The target is a bacterial bleomycin resistance protein.

Target sequence: MQFNPLLPELYVTDFKKSLHFYTKIIGFKLEYSRENPLFAFLSFERAQIMIQELDPNEDHEYITGKFAYPFGRGINFQIDTKDVERISDSLKKNNCPLRRELEDSWYKVKNLLQGCRQILVQDPDGYLLRFSQDIGKKTVK

Starting binder sequence: GLSPEQARAVSDAAANEHRYARQSGKFPGLRMATALFRVTGDAITMVGVEFAPADPDDDDSIIYVPELTVVRTSPDGRTQLVFVRFVRRRRQ

A model of the two together, with the target as the first chain:
């Protein structure tokens, strides 16, 4: 596996809950983990993220301020996927409320409309995920 | 032993952890010399790490390659403890 040059590392308050959310509900693969503190390297297609247990006794070099829900304010992570509907269905089955329901948007590119199918969902600490599927092009009219 | 897929996964994880430690600045004058992984099926967990003094002759031509050794297998055969040594090599 080739590691991406950008690797977001998300501090989480409940590691088990977050790991379950990403792996069992969304479908990220757990590539490897660490202990003390708990850590997971996760992949989803070509996307890669890391989650790490927030430890109050940890060296705070990477923590630049006070944490308050929702975490990651001002950021959203766009994650391209082949099947947003599968993710939406799984989130609903697991009672994970969507911040924005499944929506198709079409925007003009020359004589065609390019389609994008998206959902917005917050993880257990409020990190905003935007799952996006290219649904192709259609003619205007 | 490790399946080819498990060995590749451990090697990838070890290489990433080695690179991350080198780049973080948390371990000045040190390098990750060894790591210890617990492997159960697809589950790969780094459970130990050992640092040693960085080689003063290291430059951009030097890389460290993980070398894997299974040092323990659980009685049911499901879990393996994998020792990783980072071997110094010159980049081609």
């Amino acid at each position: 596996m080739q590691f991406n040059p950008l690797l977001p590392e998300l501090y989480v308050t409940d590691f088990k809950k977050s790991l379950h959310f990403y792996t069992k509900i969304i479908g990220f693969k757990l590539e490897y983990s660490r202990e003390n503190p708990l850590f997971a390297f996760l992949s989803f297609e070509r996307a890669q993220i890391m989650i790490q247990e927030l430890d109050p006794n940890e060296d705070h070099e990477y923590i630049t301020g006070k944490f308050a829900y929702p975490f990651g304010r001002g950021i959203n992570f766009q994650i391209d996927t082949k099947d947003v509907e599968r993710i939406s269905d799984s989130l609903k089955k697991n009672n994970c409320p969507l911040r924005r329901e499944l929506e198709d948007s079409w925007y003009k590119v020359k004589n065609l409309l390019q389609g994008c199918r998206q959902i917005l969902v917050q993880d257990p600490d409020g990190y905003l995920l935007r799952f996006s599927q290219d649904i192709g092009k259609k003619t205007v009219k | 032993g490790l399946s080819p897929e498990q060995a590749r996964a451990v090697s990838d994880a070890a290489a990433n952890e080695h690179r991350y430690a080198r780049q973080s600045g948390k371990f000045p004058g040190l390098r990750m010399a060894t790591a210890l992984f617990r492997v159960t099926g697809d589950a790969i967990t780094m459970v130990g790490v050992e640092f040693a003094p960085a080689d003063p002759d290291d430059d951009d031509s030097i890389i460290y390659v993980p070398e894997l050794t299974v040092v323990r297998t659980s009685p049911d055969g499901r879990t393996q403890l994998v020792f990783v040594r980072f071997v110094r090599r010159r980049r081609q």

All structures and outcomes here are computed predictions, and none has been checked by experiment.

## Trial 1: Asn16Tyr + Thr45Asn + Met46Tyr

On the binder's first helix, Asn16 touches target Phe3 and hydrogen-bonds to Tyr32. On its second strand, Thr45 and Met46 hydrogen-bond to target Ser33 and contact Glu35 and Arg34, respectively. The triple mutant ranks lower than the start, which remains the baseline. The model cannot place it reliably, so no single mutation can be blamed.

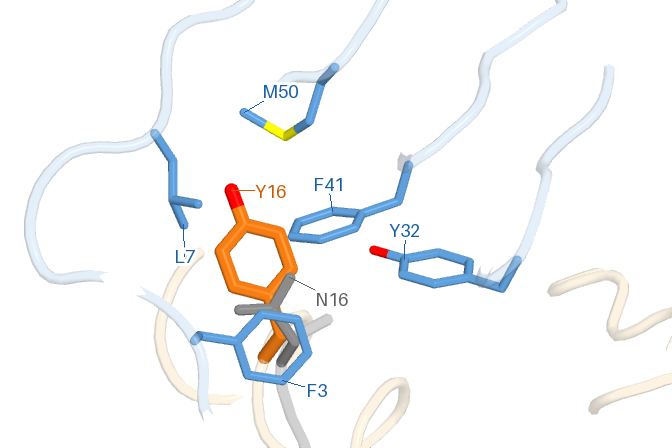
Binder Asn16Tyr, with the old side chain gray, the new one orange, and target residues including Phe3, Leu7 and Tyr32 blue. Each close-up shows one of several predicted models, with close polar atoms joined by dashes; only those that persist from model to model count as bonds in the text.

## Trial 2: Glu17Asp + Lys26Ser

The binder's helical Glu17 hydrogen-bonds to target Tyr32 and forms a salt bridge with Arg34, while its loop residue Lys26 rests against target Tyr62. Predicted affinity falls. The binding mode becomes uncertain, perhaps because shorter side chains reach these partners less easily.

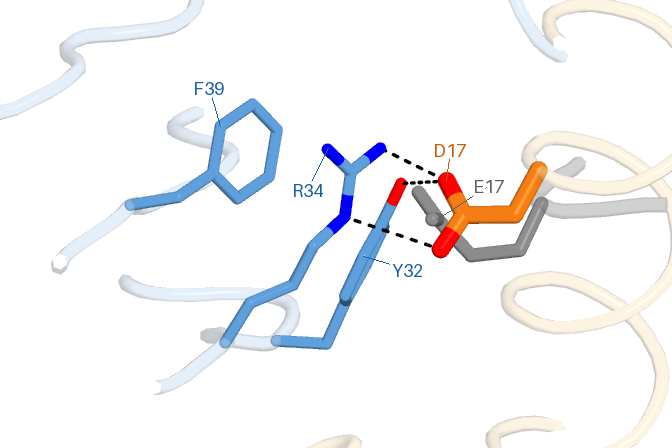
Binder Glu17Asp beside target Tyr32, Arg34 and Phe39.

## Trial 3: Ala9Arg

Ala9, early in the binder's helix, has no consistent partner on the target. Arginine here is predicted to stabilize the complex and enters the baseline. It hydrogen-bonds to the backbone of target Glu31, which apparently outweighs the nearby positive charge of target Lys29. Farther off, binder Ser24 gains contact with target Tyr62.

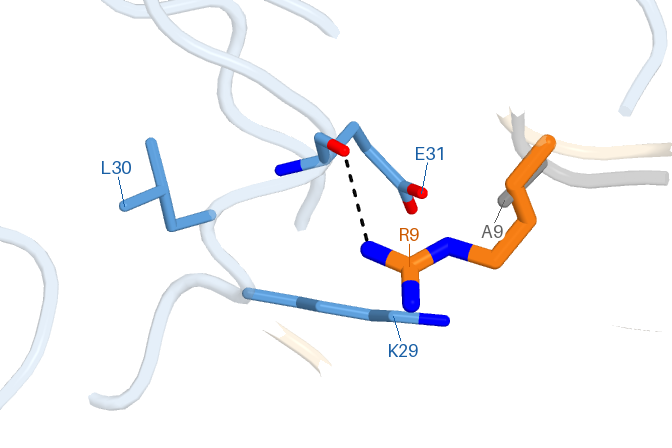
Binder Ala9Arg with target Lys29, Leu30 and Glu31.

## Trial 4: Asp12Tyr + Ala13Val

A turn along the helix, binder Asp12 hydrogen-bonds to the backbone of target Met1 and touches Phe3, and binder Ala13 lies against target Tyr32. The variant is less likely to bind, by the model. No dependable arrangement emerges to show whether lost hydrogen bonding or added bulk is responsible.

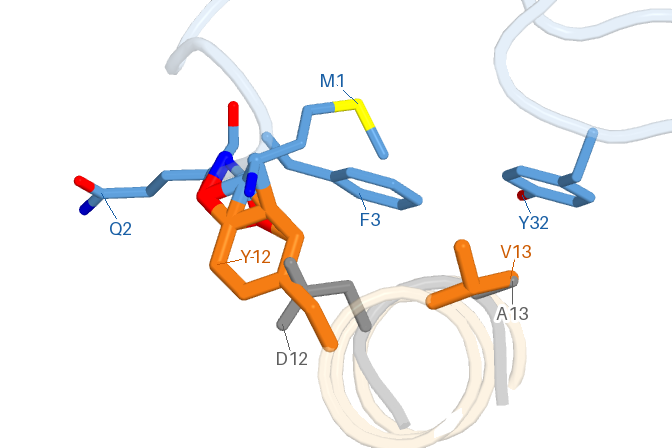
Binder Asp12Tyr + Ala13Val near target Met1, Phe3 and Tyr32.

## Trial 5: Ala13Ile + Gly25Arg

Binder Ala13 meets target Tyr32, while Gly25, in the binder's loop, only grazes target Glu61 and Tyr62. Predicted affinity rises, and both mutations are kept.

Ile13 retains the Tyr32 contact, Arg25 lies along Glu61, and binder Arg9 gains a salt bridge to target Glu31. These changes seem to offset some losses: binder Asp12 leaves target Phe3, and binder Asn16 and Tyr20 lose hydrogen bonds to target Tyr32 and Glu9. The two mutations' contributions cannot be separated.

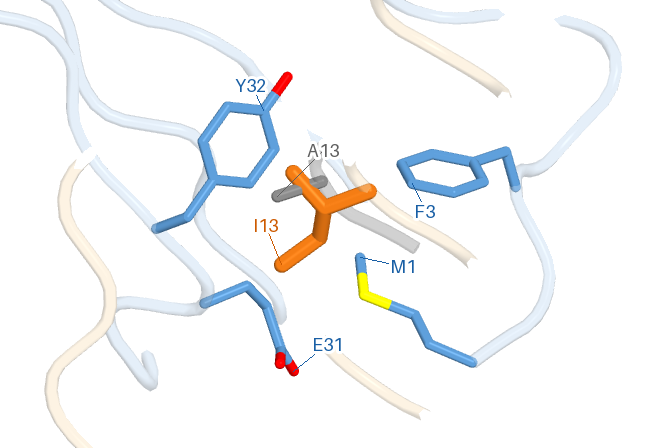
Binder Ala13Ile among target Met1, Phe3, Glu31 and Tyr32.

## Trial 6: Arg9Trp

Binder Arg9 now holds target Glu31 through both backbone and side chain. Tryptophan gives a poorer predicted binder. It keeps the backbone hydrogen bond and leans on target Met1 and Glu31, but cannot form the salt bridge, suggesting that charge pairing is worth more here than aromatic surface.

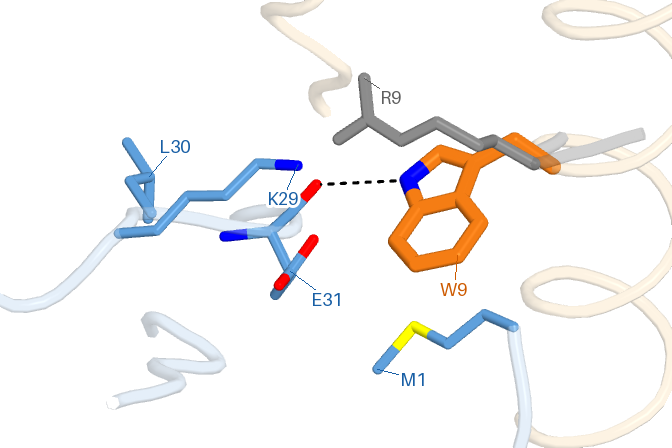
Binder Arg9Trp with target Met1, Lys29 and Glu31.

## Trial 7: Asp12Trp + Asn16Thr

Binder Asp12 sits against target Met1 and hydrogen-bonds to its backbone, and binder Asn16 touches target Phe3. Predicted affinity falls sharply. Thr16 still reaches Phe3, but Trp12 merely brushes target Met1 and Gln2. The missing hydrogen bond is a plausible cause, though threonine's poor fit to helices may contribute.

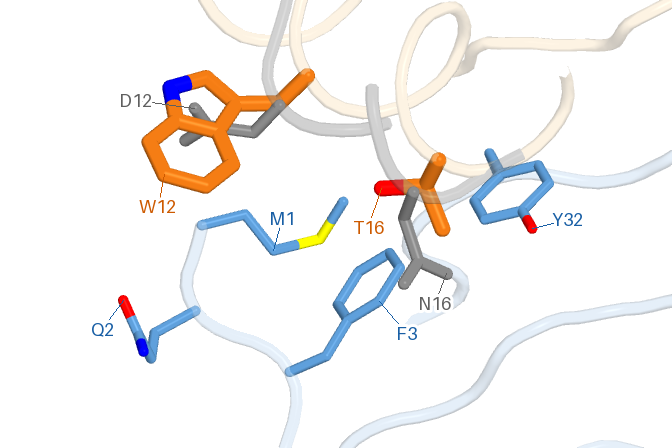
Binder Asp12Trp + Asn16Thr near target Met1, Gln2 and Phe3.

## Trial 8: Arg25Ile + Lys26Met

In the baseline's loop, Arg25 contacts target Glu61, while Lys26 now pairs with target Glu58 and touches His60. This variant ranks lower. Both new side chains contact Glu61, and Met26 also meets His60 and makes a backbone hydrogen bond to Glu61. The salt bridge is gone, however, and removing both positive charges probably suits this acidic target loop poorly.

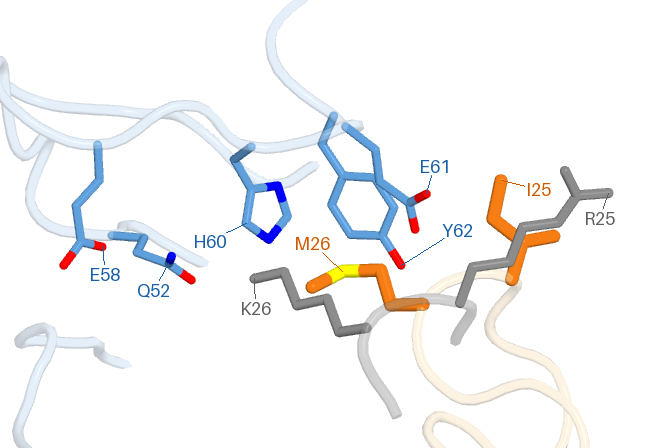
Binder Arg25Ile + Lys26Met beside target Glu58, His60 and Glu61.

## Trial 9: Asn16Tyr + Arg25Lys + Arg38Lys

Binder Asn16 and Arg25 touch target Phe3 and Glu61, respectively, and Arg38, on the binder's first strand, forms a salt bridge with target Glu35. The combination ranks higher and becomes the baseline.

Tyr16 spans target Phe3 and Leu7, Lys25 stays on Glu61, and Lys38 has no lasting partner. The wider hydrophobic contact is the likeliest gain, although Asn16Tyr is never tested alone and also belongs to the lower-ranked variant of trial 1.

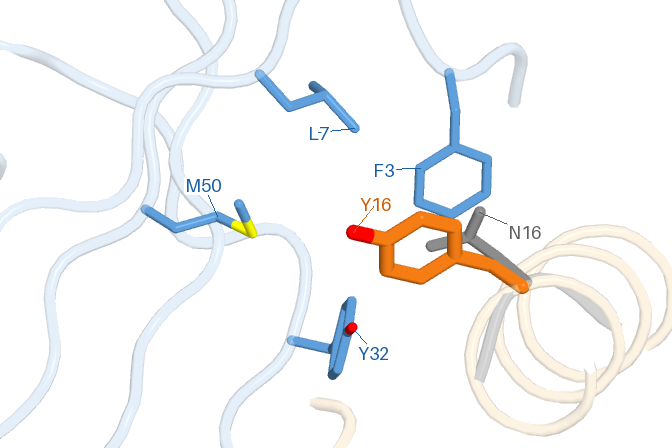
Binder Asn16Tyr with target Phe3, Leu7, Tyr32 and Met50.

## Trial 10: Tyr16Phe + Tyr20Arg

Binder Tyr16 lies on target Phe3 and Leu7, and binder Tyr20, a helical turn later, now touches and hydrogen-bonds to target Tyr62. The result is a better predicted binder, so both mutations carry forward.

Phe16 keeps its partners and adds target Phe41 and Met50, as though losing the hydroxyl lets the ring settle into a hydrophobic pocket. Arg20 contacts Met50 and forms a salt bridge with target Glu9, despite the like charge of target Arg34 nearby. Either change, or both, could account for the gain.

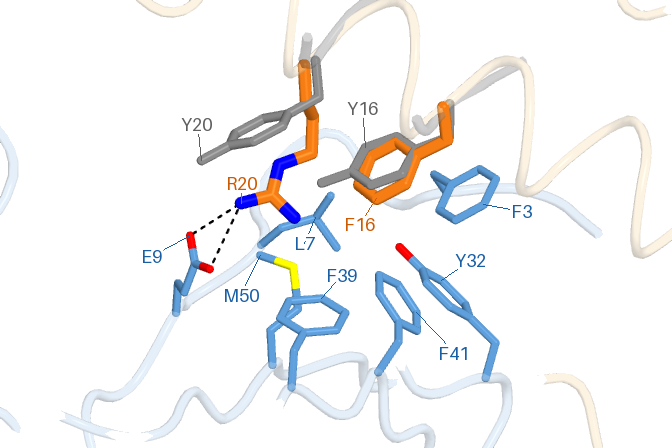
Binder Tyr16Phe + Tyr20Arg among target Phe3, Leu7, Glu9, Phe41 and Met50.

## Trial 11: Lys25Ile + Lys26Arg

Binder Lys25 touches target Glu61 and makes a backbone hydrogen bond to it, while binder Lys26 engages target Glu58 and His60. Predicted affinity is essentially unchanged, and the baseline keeps its lysines.

Ile25 stays against Glu61 without the hydrogen bond, Arg26 preserves the salt bridge and His60 contact, and both reach target Tyr62. Binder Ile13 loses a contact it has acquired with target Met1. Read alongside trial 8, this suggests that positive charge matters more at position 26 than at 25.

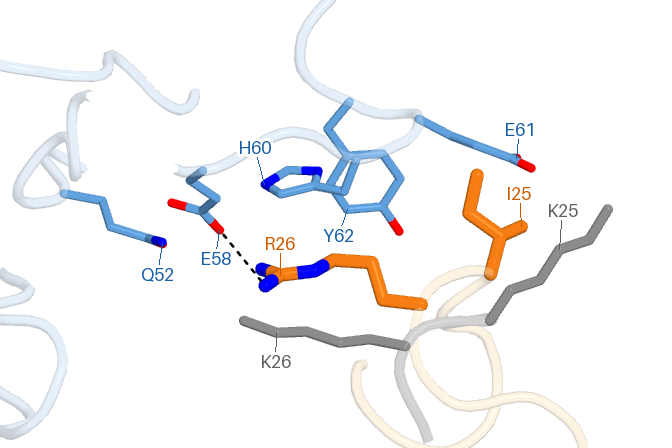
Binder Lys25Ile + Lys26Arg beside target Glu58, His60, Glu61 and Tyr62.

## Trial 12: Arg20Trp + Asp42Tyr

Binder Arg20 pairs with target Glu9 and contacts Met50, whereas Asp42, in a binder loop, scarcely reaches target Glu31. These mutations are predicted to destabilize the complex greatly. Trp20 rests on target Arg34 and Tyr42 on target Lys29. The Glu9 salt bridge disappears, as does that between binder Lys26 and target Glu58, and the aromatic contacts probably cannot compensate.

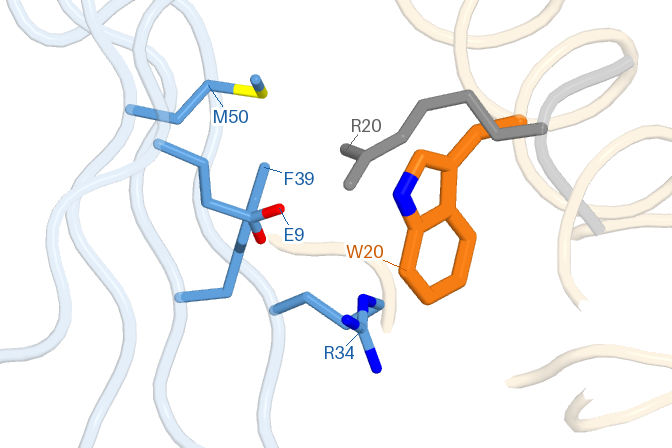
Binder Arg20Trp with target Glu9, Arg34 and Met50.

## Trial 13: Phe16Gly + Glu17Gln

Binder Phe16 occupies the target's hydrophobic pocket, and binder Glu17 holds target Tyr32 and Arg34. By the model, this variant is far less likely to bind. Its placement is too uncertain to read contacts from, but glycine removes the ring and tends to loosen helices, while glutamine removes the charge that pairs with Arg34. Both could be costly.

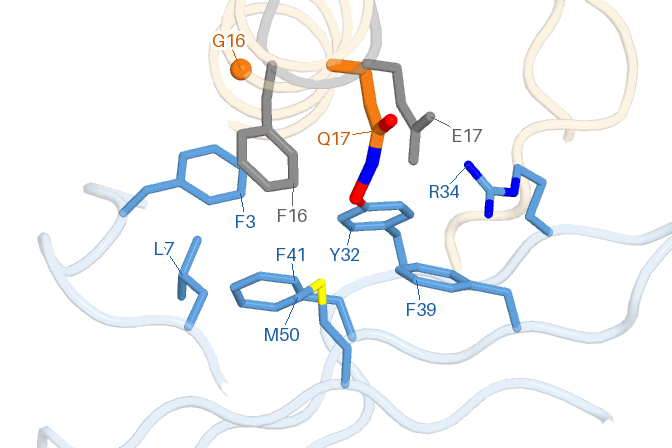
Binder Phe16Gly + Glu17Gln near target Phe3, Leu7, Tyr32, Arg34 and Phe41.

## Trial 14: Lys25Asn + Met46Trp

Binder Lys25 contacts target Glu61, while binder Met46 pairs backbone to backbone with target Ser33 and lies against Arg34. The variant ranks lower. Trp46 keeps both contacts, but Asn25 only skims Glu61. Binder Ile13 loses target Met1, and binder Glu17 loses its salt bridge to Arg34, possibly because the bulky indole disturbs that arginine.

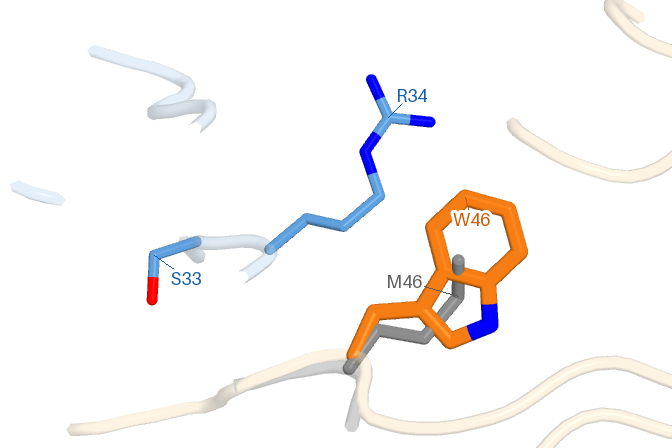
Binder Met46Trp beside target Ser33 and Arg34.

## Trial 15: Lys26Thr + Met46His

Binder Lys26 engages target Glu58 and His60, and binder Met46 runs alongside target Ser33 and Arg34. With both replaced, predicted affinity falls. His46 preserves the strand contacts, whereas Thr26 hardly reaches target His60 and Glu61. Losing the Glu58 salt bridge is the simplest explanation, though binder Ile13 also leaves target Met1.

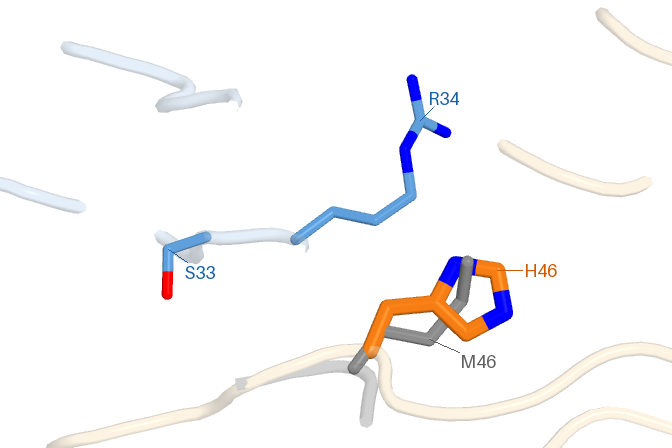
Binder Met46His beside target Ser33 and Arg34.

## Trial 16: Ile13Gln

Binder Ile13 nestles against target Met1 and Tyr32. This single mutation gives a much poorer predicted binder, with no well-defined position on the target. A polar amide is presumably a bad match for these largely nonpolar neighbors.

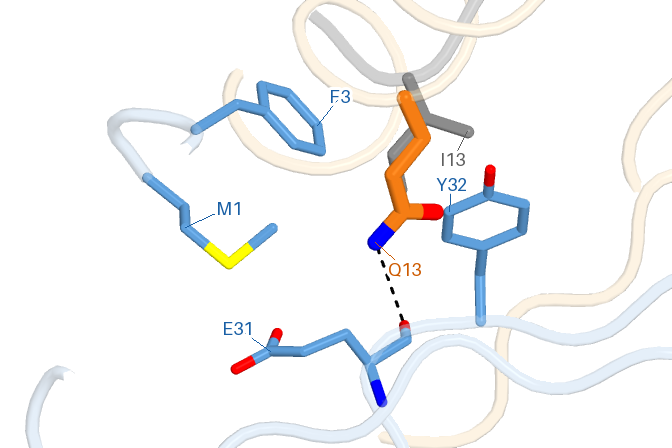
Binder Ile13Gln among target Met1, Phe3 and Tyr32.

## Trial 17: Glu17Asp + Lys26Arg

Binder Glu17 bonds to target Tyr32 and Arg34, and binder Lys26 meets target Glu58 and His60. The pair is predicted to destabilize the complex. Asp17 keeps the same interactions, and Arg26 keeps Glu58 but leaves His60, so the contacts explain little. Since Lys26Arg is tolerated in trial 11 and Glu17Asp also accompanies a fall in trial 2, the shorter acid is the likelier cause.

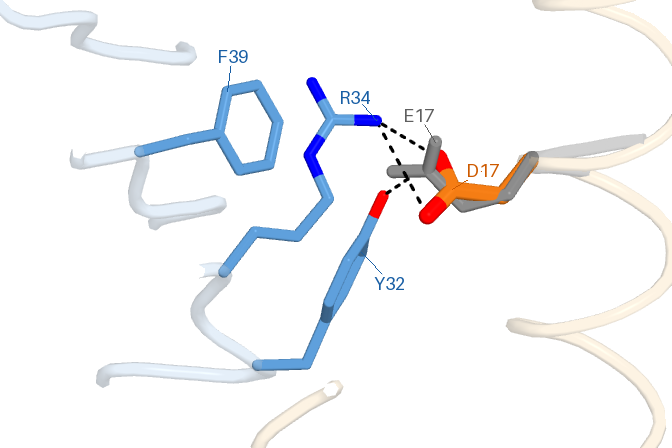
Binder Glu17Asp with target Tyr32, Arg34 and Phe39.

## What this target wants from a binder

The best design is the baseline from trial 10, which ranks far higher than the start and carries Ala9Arg + Ala13Ile + Asn16Phe + Tyr20Arg + Gly25Lys + Arg38Lys.

Final binder sequence: GLSPEQARRVSDIAAFEHRRARQSKKFPGLRMATALFKVTGDAITMVGVEFAPADPDDDDSIIYVPELTVVRTSPDGRTQLVFVRFVRRRRQ

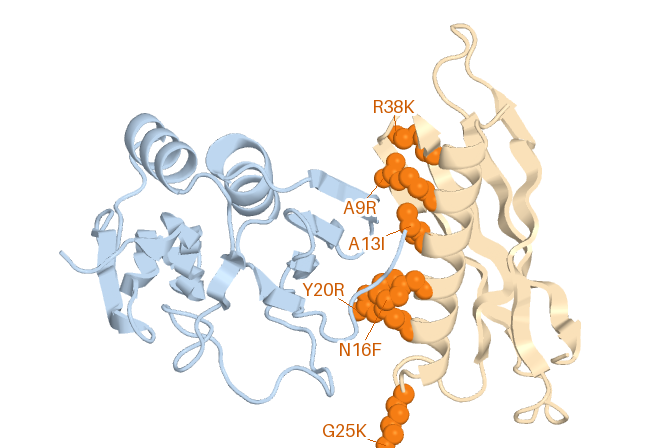
The final complex, with the target pale blue, the binder pale orange, and side chains that differ from the start as orange spheres.

The predictions favor a binder helix with a hydrophobic center: isoleucine at 13 against target Met1 and Tyr32, and phenylalanine at 16 among target Phe3, Leu7, Phe41 and Met50. Around it they favor matched polar partners, with arginines at 9 and 20 for target Glu31 and Glu9, aspartate at 12 for the Met1 backbone, and glutamate at 17 for target Tyr32 and Arg34.

In the binder's loop, they favor a positive residue at 26 facing target Glu58, while position 25 appears more permissive. Binder residues 44 to 46 pair with the target strand at Ser33, and no variant replacing Met46 ranks higher.

The clearest things to avoid are glutamine at 13 and tryptophan at 9, each tested alone. The combined mutations also argue against aromatics at 12 or 46, tryptophan at 20, loss of the ring at 16, a shortened or neutral side chain at 17, and an uncharged residue at 26.